The target is a VapC family toxin of a type II toxin-antitoxin system, from an uncultured Treponema species.

Target sequence: MVNKIYLLDTNIVSDGSKVMPSELVKEKLDLYSDFCAISSITWYELQTGIKRMSAGRKRDYLSAYVEEQVLSFFEIISYDKKCADLQSDMFAALTKNGTPLPYQDSQIAATAMANDLVLVTRNVKDFAAIQEYFPLKIENWFEA

Starting minibinder sequence: SDAERERRRKSRELWLQAFDVTQYLHRQLFGGGVEDGSPESRALGRERAAQLKAIRAAVQALR

Predicted structure:
Amino acid sequence: MVNKIYLLDTNIVSDGSKVMPSELVKEKLDLYSDFCAISSITWYELQTGIKRMSAGRKRDYLSAYVEEQVLSFFEIISYDKKCADLQSDMFAALTKNGTPLPYQDSQIAATAMANDLVLVTRNVKDFAAIQEYFPLKIENWFEA
Amino acid sequence: SDAERERRRKSRELWLQAFDVTQYLHRQLFGGGVEDGSPESRALGRERAAQLKAIRAAVQALR
């Protein structure tokens, strides 16, 4: 069993389906794909995006990418009791300081921390308030 | 372990193959002028599915 290091959010995974993927994201995925996982929240977001599309070639292609490539290589980490305990701690701490915490972002962050993973995202600033109080590790694979 | 290093190497190679198949088929279906629903589009779809299915089976054999 390979130990996972990275929890990829939706924008990282979705980049691999584009005609012109980011070269930096591709380089990291090529090096580290065996160490990558996604959260069940990311899986939900990918599936929701596809299921909203009209039937056609684009939907079929994206379904194939997600179900044959993403699912074959990336473990899906469930949102469980540990995640909920951490999310509630984050909510209590950030609410006392008047900082809103987007629900899905907090679930992804809790999944990363509960499983000792590095969150990989384009939107590093969305998690900055969490990092002031909690040991969330973040990388942005769109930048060097 | 030696077994873990070899599994990682094989998994990375299969990842690269899957990415190449996905990128190639994406460009053929959307950049090469193949009409949606045409015999050519359906043939490319079957070819893509077969290639990815073979890669998926090989990944599953690695666990």

Every structure described here, and every gain, loss or tie in binding, is computed rather than measured.

Q: Any binding penalty from S11I in the binder's first helix?

A: None is predicted, and no bonus either. A small polar side chain becomes a branched, greasy one, but neither version can be placed reliably on the target, so there are no contacts to compare. The starting design remains the parent, the best design so far, from which the next mutant is made.

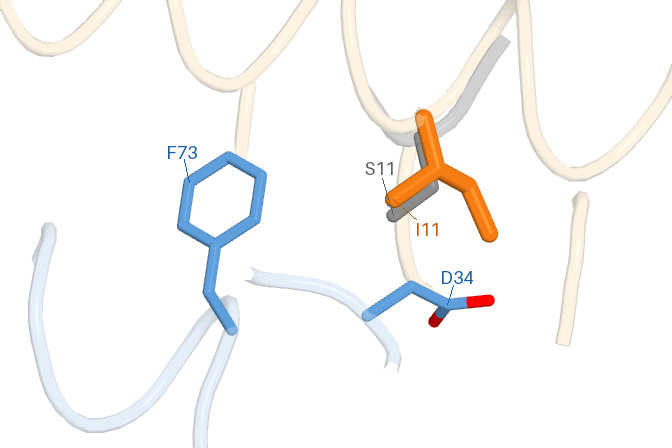
S11I near target D34 and F73, with the old side chain gray, the new one orange and target residues blue. Throughout, dashed lines are the polar contacts of just the one model drawn; a bond that most other predictions lack is treated as absent in the text.

Q: Which direction does binding move with E35R?

A: Nowhere; the prediction stays flat. Reversing this charge in the binder's loop leaves its position on the target just as uncertain, and the change is dropped.

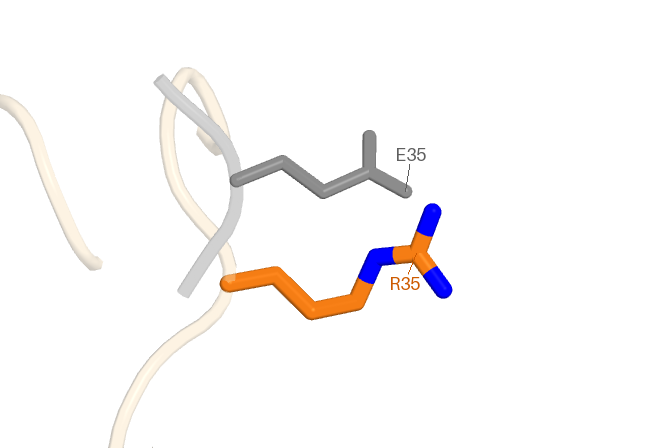
E35R, with the parent overlaid on the mutant's pose and no target residue near enough to draw.

Q: Is the F19D mutant going to bind the target worse?

A: Yes, it is predicted to, so the parent stays. An aromatic ring in the first helix gives way to a short acid. Losing hydrophobic surface may be the cost, though neither design has a dependable pose to confirm it.

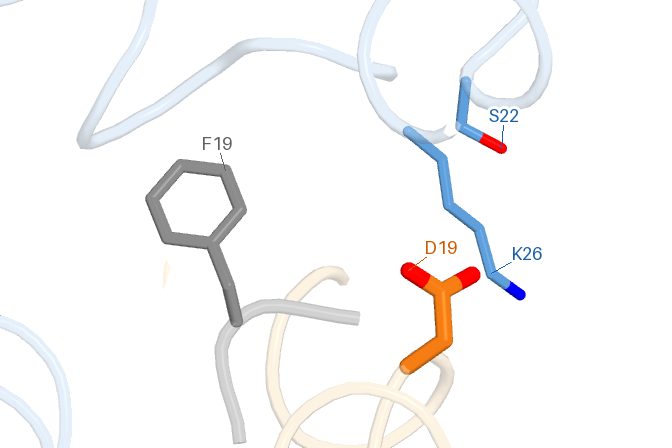
F19D near target S22 and K26, with the parent overlaid on the mutant's pose.

Q: What does R7F/W15Y/D36E do to affinity for the target?

A: It leaves computed affinity about unchanged. The first helix trades a positive charge for a ring and tryptophan for a smaller aromatic, while a loop acid lengthens. No clear binding mode emerges, and none of these changes is kept.

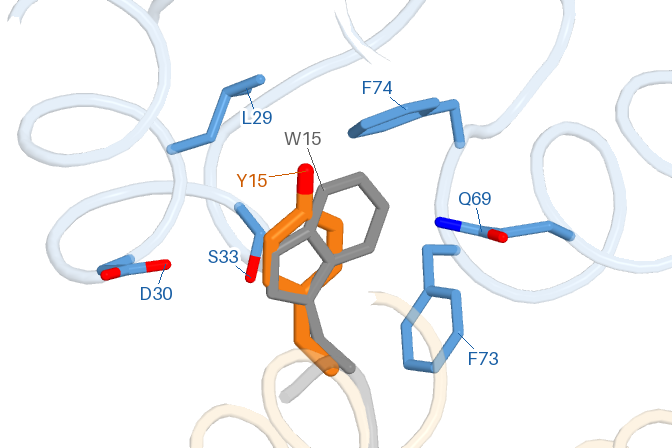
W15Y near target L29, D30, S33, Q69, F73 and F74.

Q: Does F30H carry a binding penalty?

A: Neither a penalty nor a bonus is predicted. The ring at the end of the first helix becomes smaller and more polar, but the binder's placement is still unresolved. The parent keeps F30.

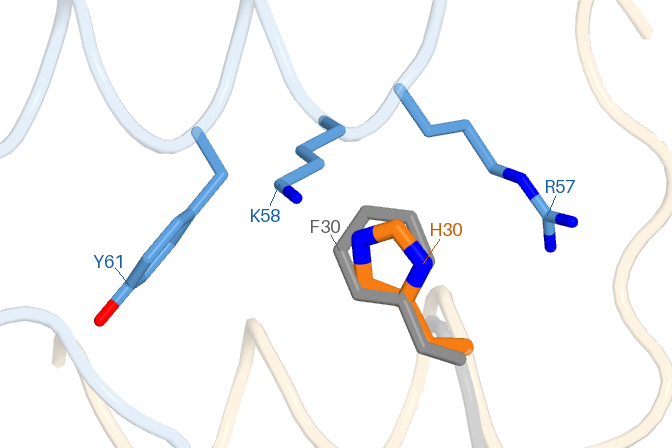
F30H near target R57, K58 and Y61.

Q: Which way does binding move with L25H?

A: Upward, by prediction, and this mutant becomes the parent. The binder now takes a defined position, yet H25, in its first helix, makes no lasting contact with the target. The benefit of replacing leucine with a polar ring may therefore be indirect.

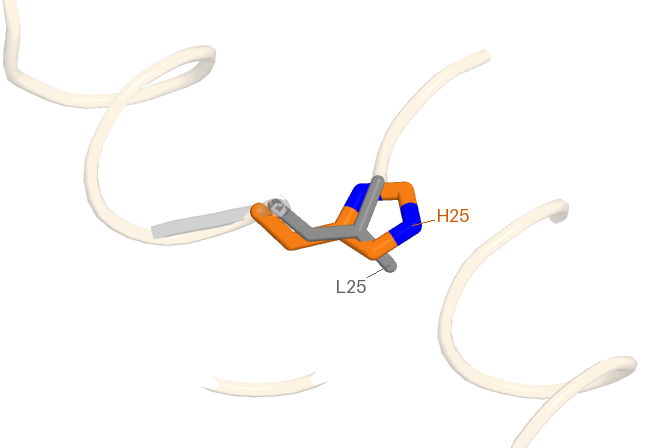
L25H, with no target residue near enough to draw.

Q: Will the S11R mutant bind worse?

A: No, it is expected to bind better, and it is the new parent. Binder S11 only hydrogen-bonds to target D34. Arginine lies against that acid, forms a salt bridge with it and hydrogen-bonds to target S33. It also touches target F73 and bonds to its backbone. Elsewhere, binder R8 gains a salt bridge to target D34, and binder Q23 a hydrogen bond to the backbone of target G16. A long side chain with a hydrogen-bonding tip seems to suit this mixed polar and aromatic patch.

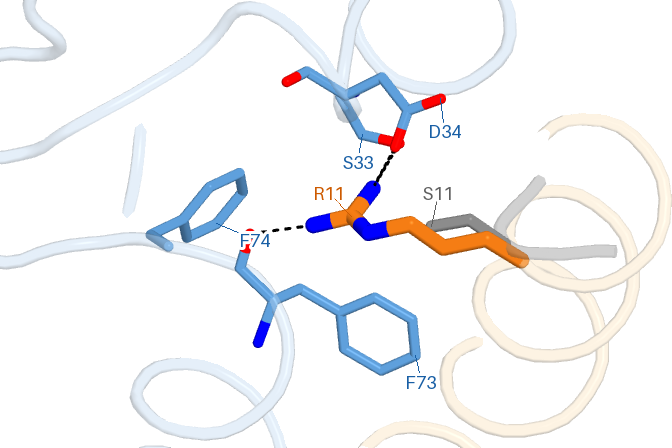
S11R near target S33, D34, F73 and F74.

Q: What does W15L do to affinity?

A: It raises predicted affinity and is carried forward. Binder W15, in the first helix, covers target L29, D30, S33, F73 and F74 and hydrogen-bonds to D30. Leucine keeps only the hydrophobic L29 and F73. Binder R12 gains a salt bridge to target D30, and binder R56 a hydrogen bond to the backbone of target E67. Meanwhile, binder A18 leaves target F73, and binder Q23 loses its bonds to the target backbone at G16 and K18. The smaller residue may free D30 for charge pairing, offsetting the lost packing in this parent.

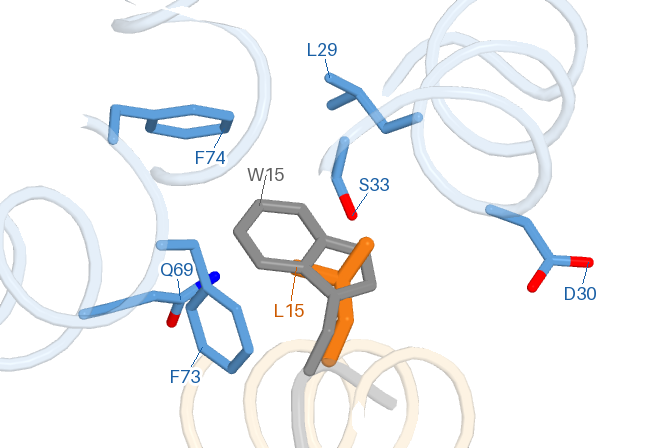
W15L near target L29, D30, S33, Q69, F73 and F74.

Q: Any binding penalty from R48Y?

A: Yes, a large predicted one, so the parent stands. In the second helix, binder R48 rests on target Y61 and A64 and hydrogen-bonds to the backbone of target D60. With tyrosine, the binder no longer has a reliable pose. Losing that bond might contribute, but there are no new contacts to judge by.

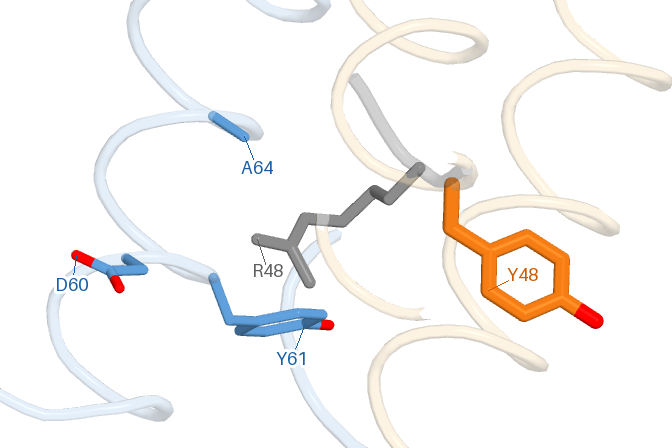
R48Y near target D60, Y61 and A64, with the mutant overlaid on the parent's pose.

Q: Which direction does binding move with Q17A?

A: Sharply downward in the prediction, and the change is discarded. Neither glutamine nor alanine at this first-helix position holds a consistent contact with the target, so the contacts do not explain the drop.

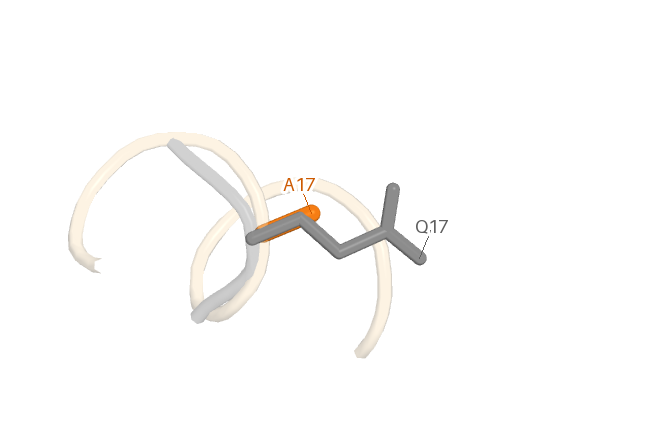
Q17A, with no target residue near enough to draw.

Q: Is the binder's L29Y mutant going to bind worse?

A: Yes, far worse as modelled, and the parent keeps leucine. Late in the first helix, binder L29 packs against target Y61 while its backbone hydrogen-bonds to target R57. Tyrosine gives up both and simply leans on R57. Binder F30 also loses target R57, although binder R56 gains packing against target E68. The bulkier ring probably disturbs the fit of this helix end.

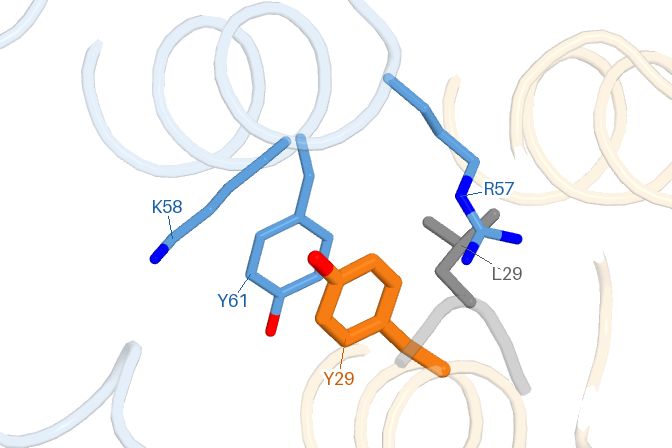
Binder L29Y near target R57, K58 and Y61.

Q: What does L14I do to affinity for the target?

A: It greatly lowers computed affinity and is not kept. Binder L14, in the first helix, sits against target F73, whereas the mutant cannot be placed with confidence. Isoleucine is the same size but branches closer to the backbone, which may suit the helix or the neighbouring ring less well.

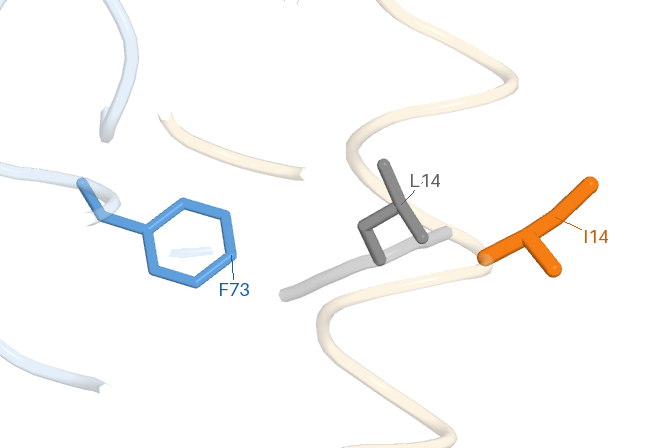
L14I beside target F73, with the mutant overlaid on the parent's pose.

Q: Is there a binding penalty for R11H?

A: Yes, a heavy one is predicted, so R11 stays. Arginine engages target S33, D34 and F73, while histidine leaves the binding mode uncertain. Being shorter and mostly uncharged, it plausibly cannot span the same patch.

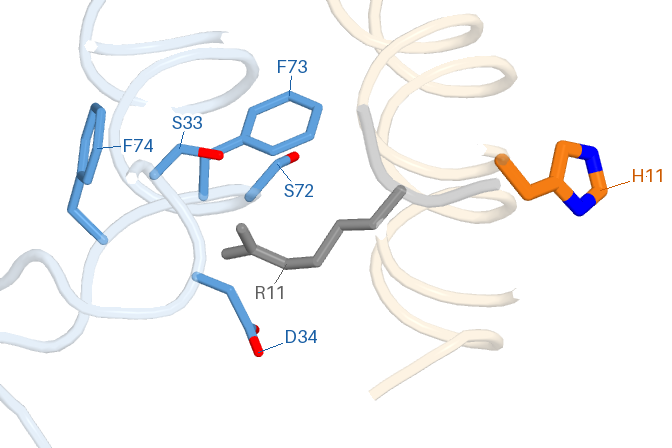
R11H near target S33, D34, S72, F73 and F74, with the mutant overlaid on the parent's pose.

Q: Where does binding go with L15P/F30M/R56K?

A: Steeply downward, by prediction, and the parent is retained. Binder L15 touches target L29 and F73, and binder F30 touches target R57, K58 and Y61. In the second helix, binder R56 pairs with target E68, contacts S72 and bonds to the E67 backbone. The mutant has no trustworthy pose. Proline within a helix is a natural suspect, but no change is tested alone.

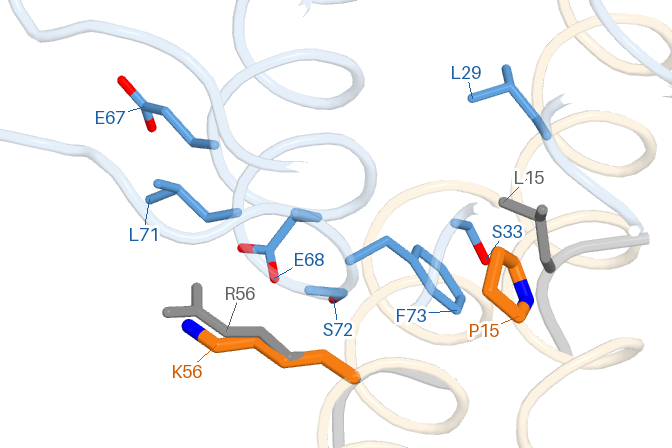
R56K and L15P near target L29, S33, E67, E68, S72 and F73, with the mutant overlaid on the parent's pose.

Q: Will the R11Y/A18N/R48Y mutant bind worse?

A: No, about equally in the prediction, so the parent stays. Binder Y11 still touches target S33, D34 and F73 and bonds to the F73 backbone, but lacks arginine's salt bridge and S33 hydrogen bond. Binder position 18, in the first helix, shifts from target Q69 to F73. Binder Y48 keeps target Y61 and A64 without the D60 bond. Binder R56 adds contact with target L71, and binder V59 and R63 with target S72. These gains may balance the losses: R48Y, so costly alone, is tolerated in this company.

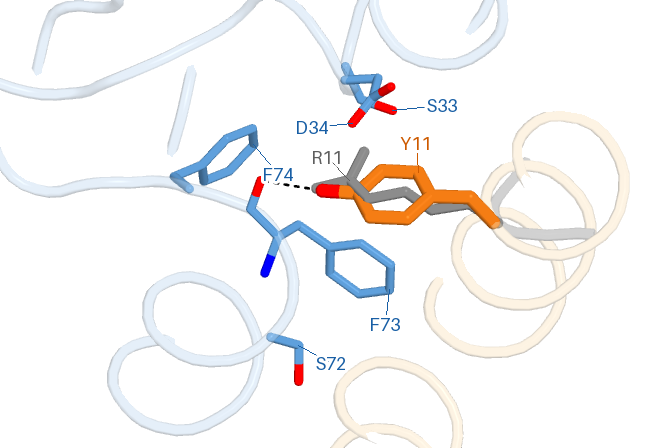
R11Y near target S33, D34, S72, F73 and F74.

Q: What does L15W/R48Y/A58E do to affinity?

A: It raises predicted affinity greatly, making this the parent. The restored binder W15 keeps target L29 and F73 and regains S33, F74 and the hydrogen bond to D30. Binder Y48 again rests on target Y61 and A64 without bonding to D60. Position 58, in the second helix, has no stable target contact before or after. Binder R8 gains target V2, and binder A18 regains target F73. Against that, binder R7 and R11 lose salt bridges to target D34, R11 nears the like-charged target K4, and binder R12 loses packing on target D30. Broader aromatic packing may outweigh these costs, but the credit belongs to the combination.

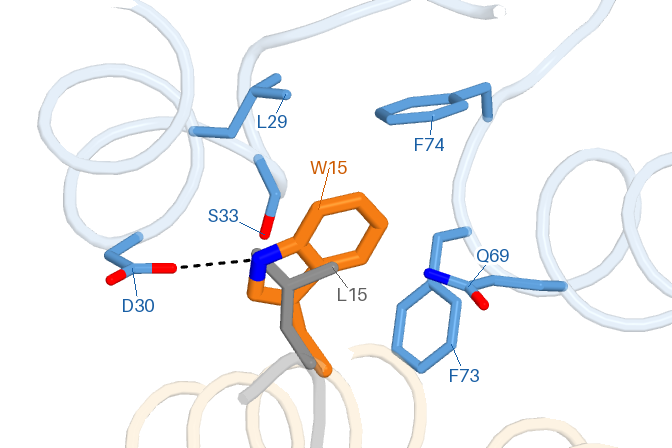
L15W near target L29, D30, S33, Q69, F73 and F74.

Q: Any binding penalty from L16V?

A: None is computed, nor any bonus, and the change is left out. Either side chain at this first-helix position touches target D30. Binder R12 and F19 gain packing on target L31 and G16 respectively. Binder R12 and W15 lose hydrogen bonds to D30, and binder R56 loses packing on target E68. These shifts appear to cancel.

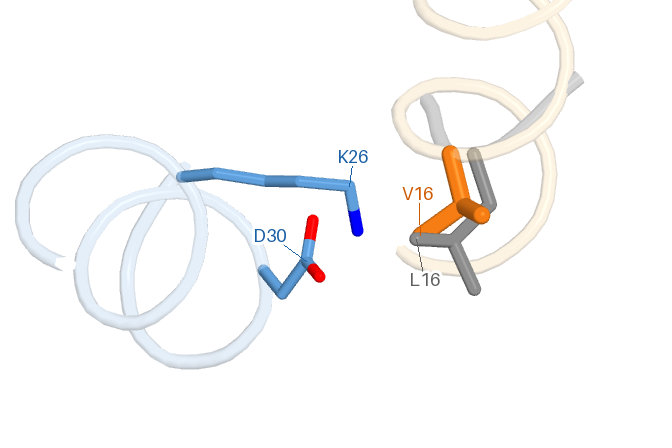
L16V near target K26 and D30.

The best design overall is the starting binder with S11R/L25H/R48Y/A58E. It has a confidently modelled interface and is predicted to bind far better than the start.

Final sequence: SDAERERRRKRRELWLQAFDVTQYHHRQLFGGGVEDGSPESRALGREYAAQLKAIRAEVQALR

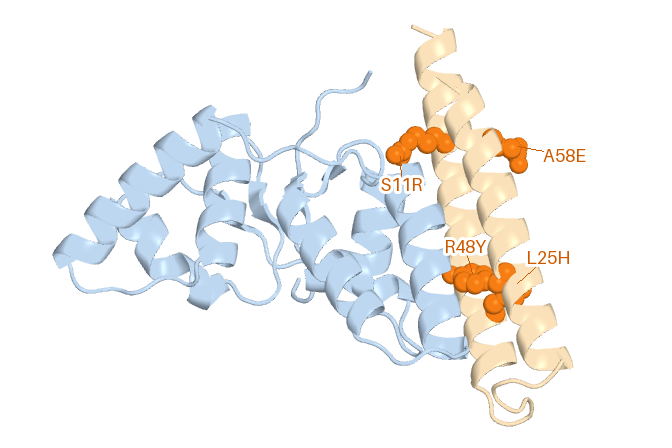
The final complex, with the target pale blue, the binder pale orange and side chains that differ from the start as orange spheres.

The predictions favor a binder that surrounds target F73 with hydrophobic side chains, here L14, W15, A18, I55 and V59. Leucine can also serve at 15, depending on the other residues. Binder position 11 does best with a long hydrogen-bond donor that reaches the F73 backbone, and binder arginines at 8 and 56 pair with target D34 and E68. Around target Y61, the favored binder has leucine at 29 alongside the rings of H26, F30 and Y48, though tyrosine at 48 succeeds only with accompanying changes.

The predictions also favor keeping binder H25 and Q17, despite their lack of steady target contacts. They argue against isoleucine at 14, histidine at 11, aspartate at 19, tyrosine at 29 and, less certainly, proline at 15.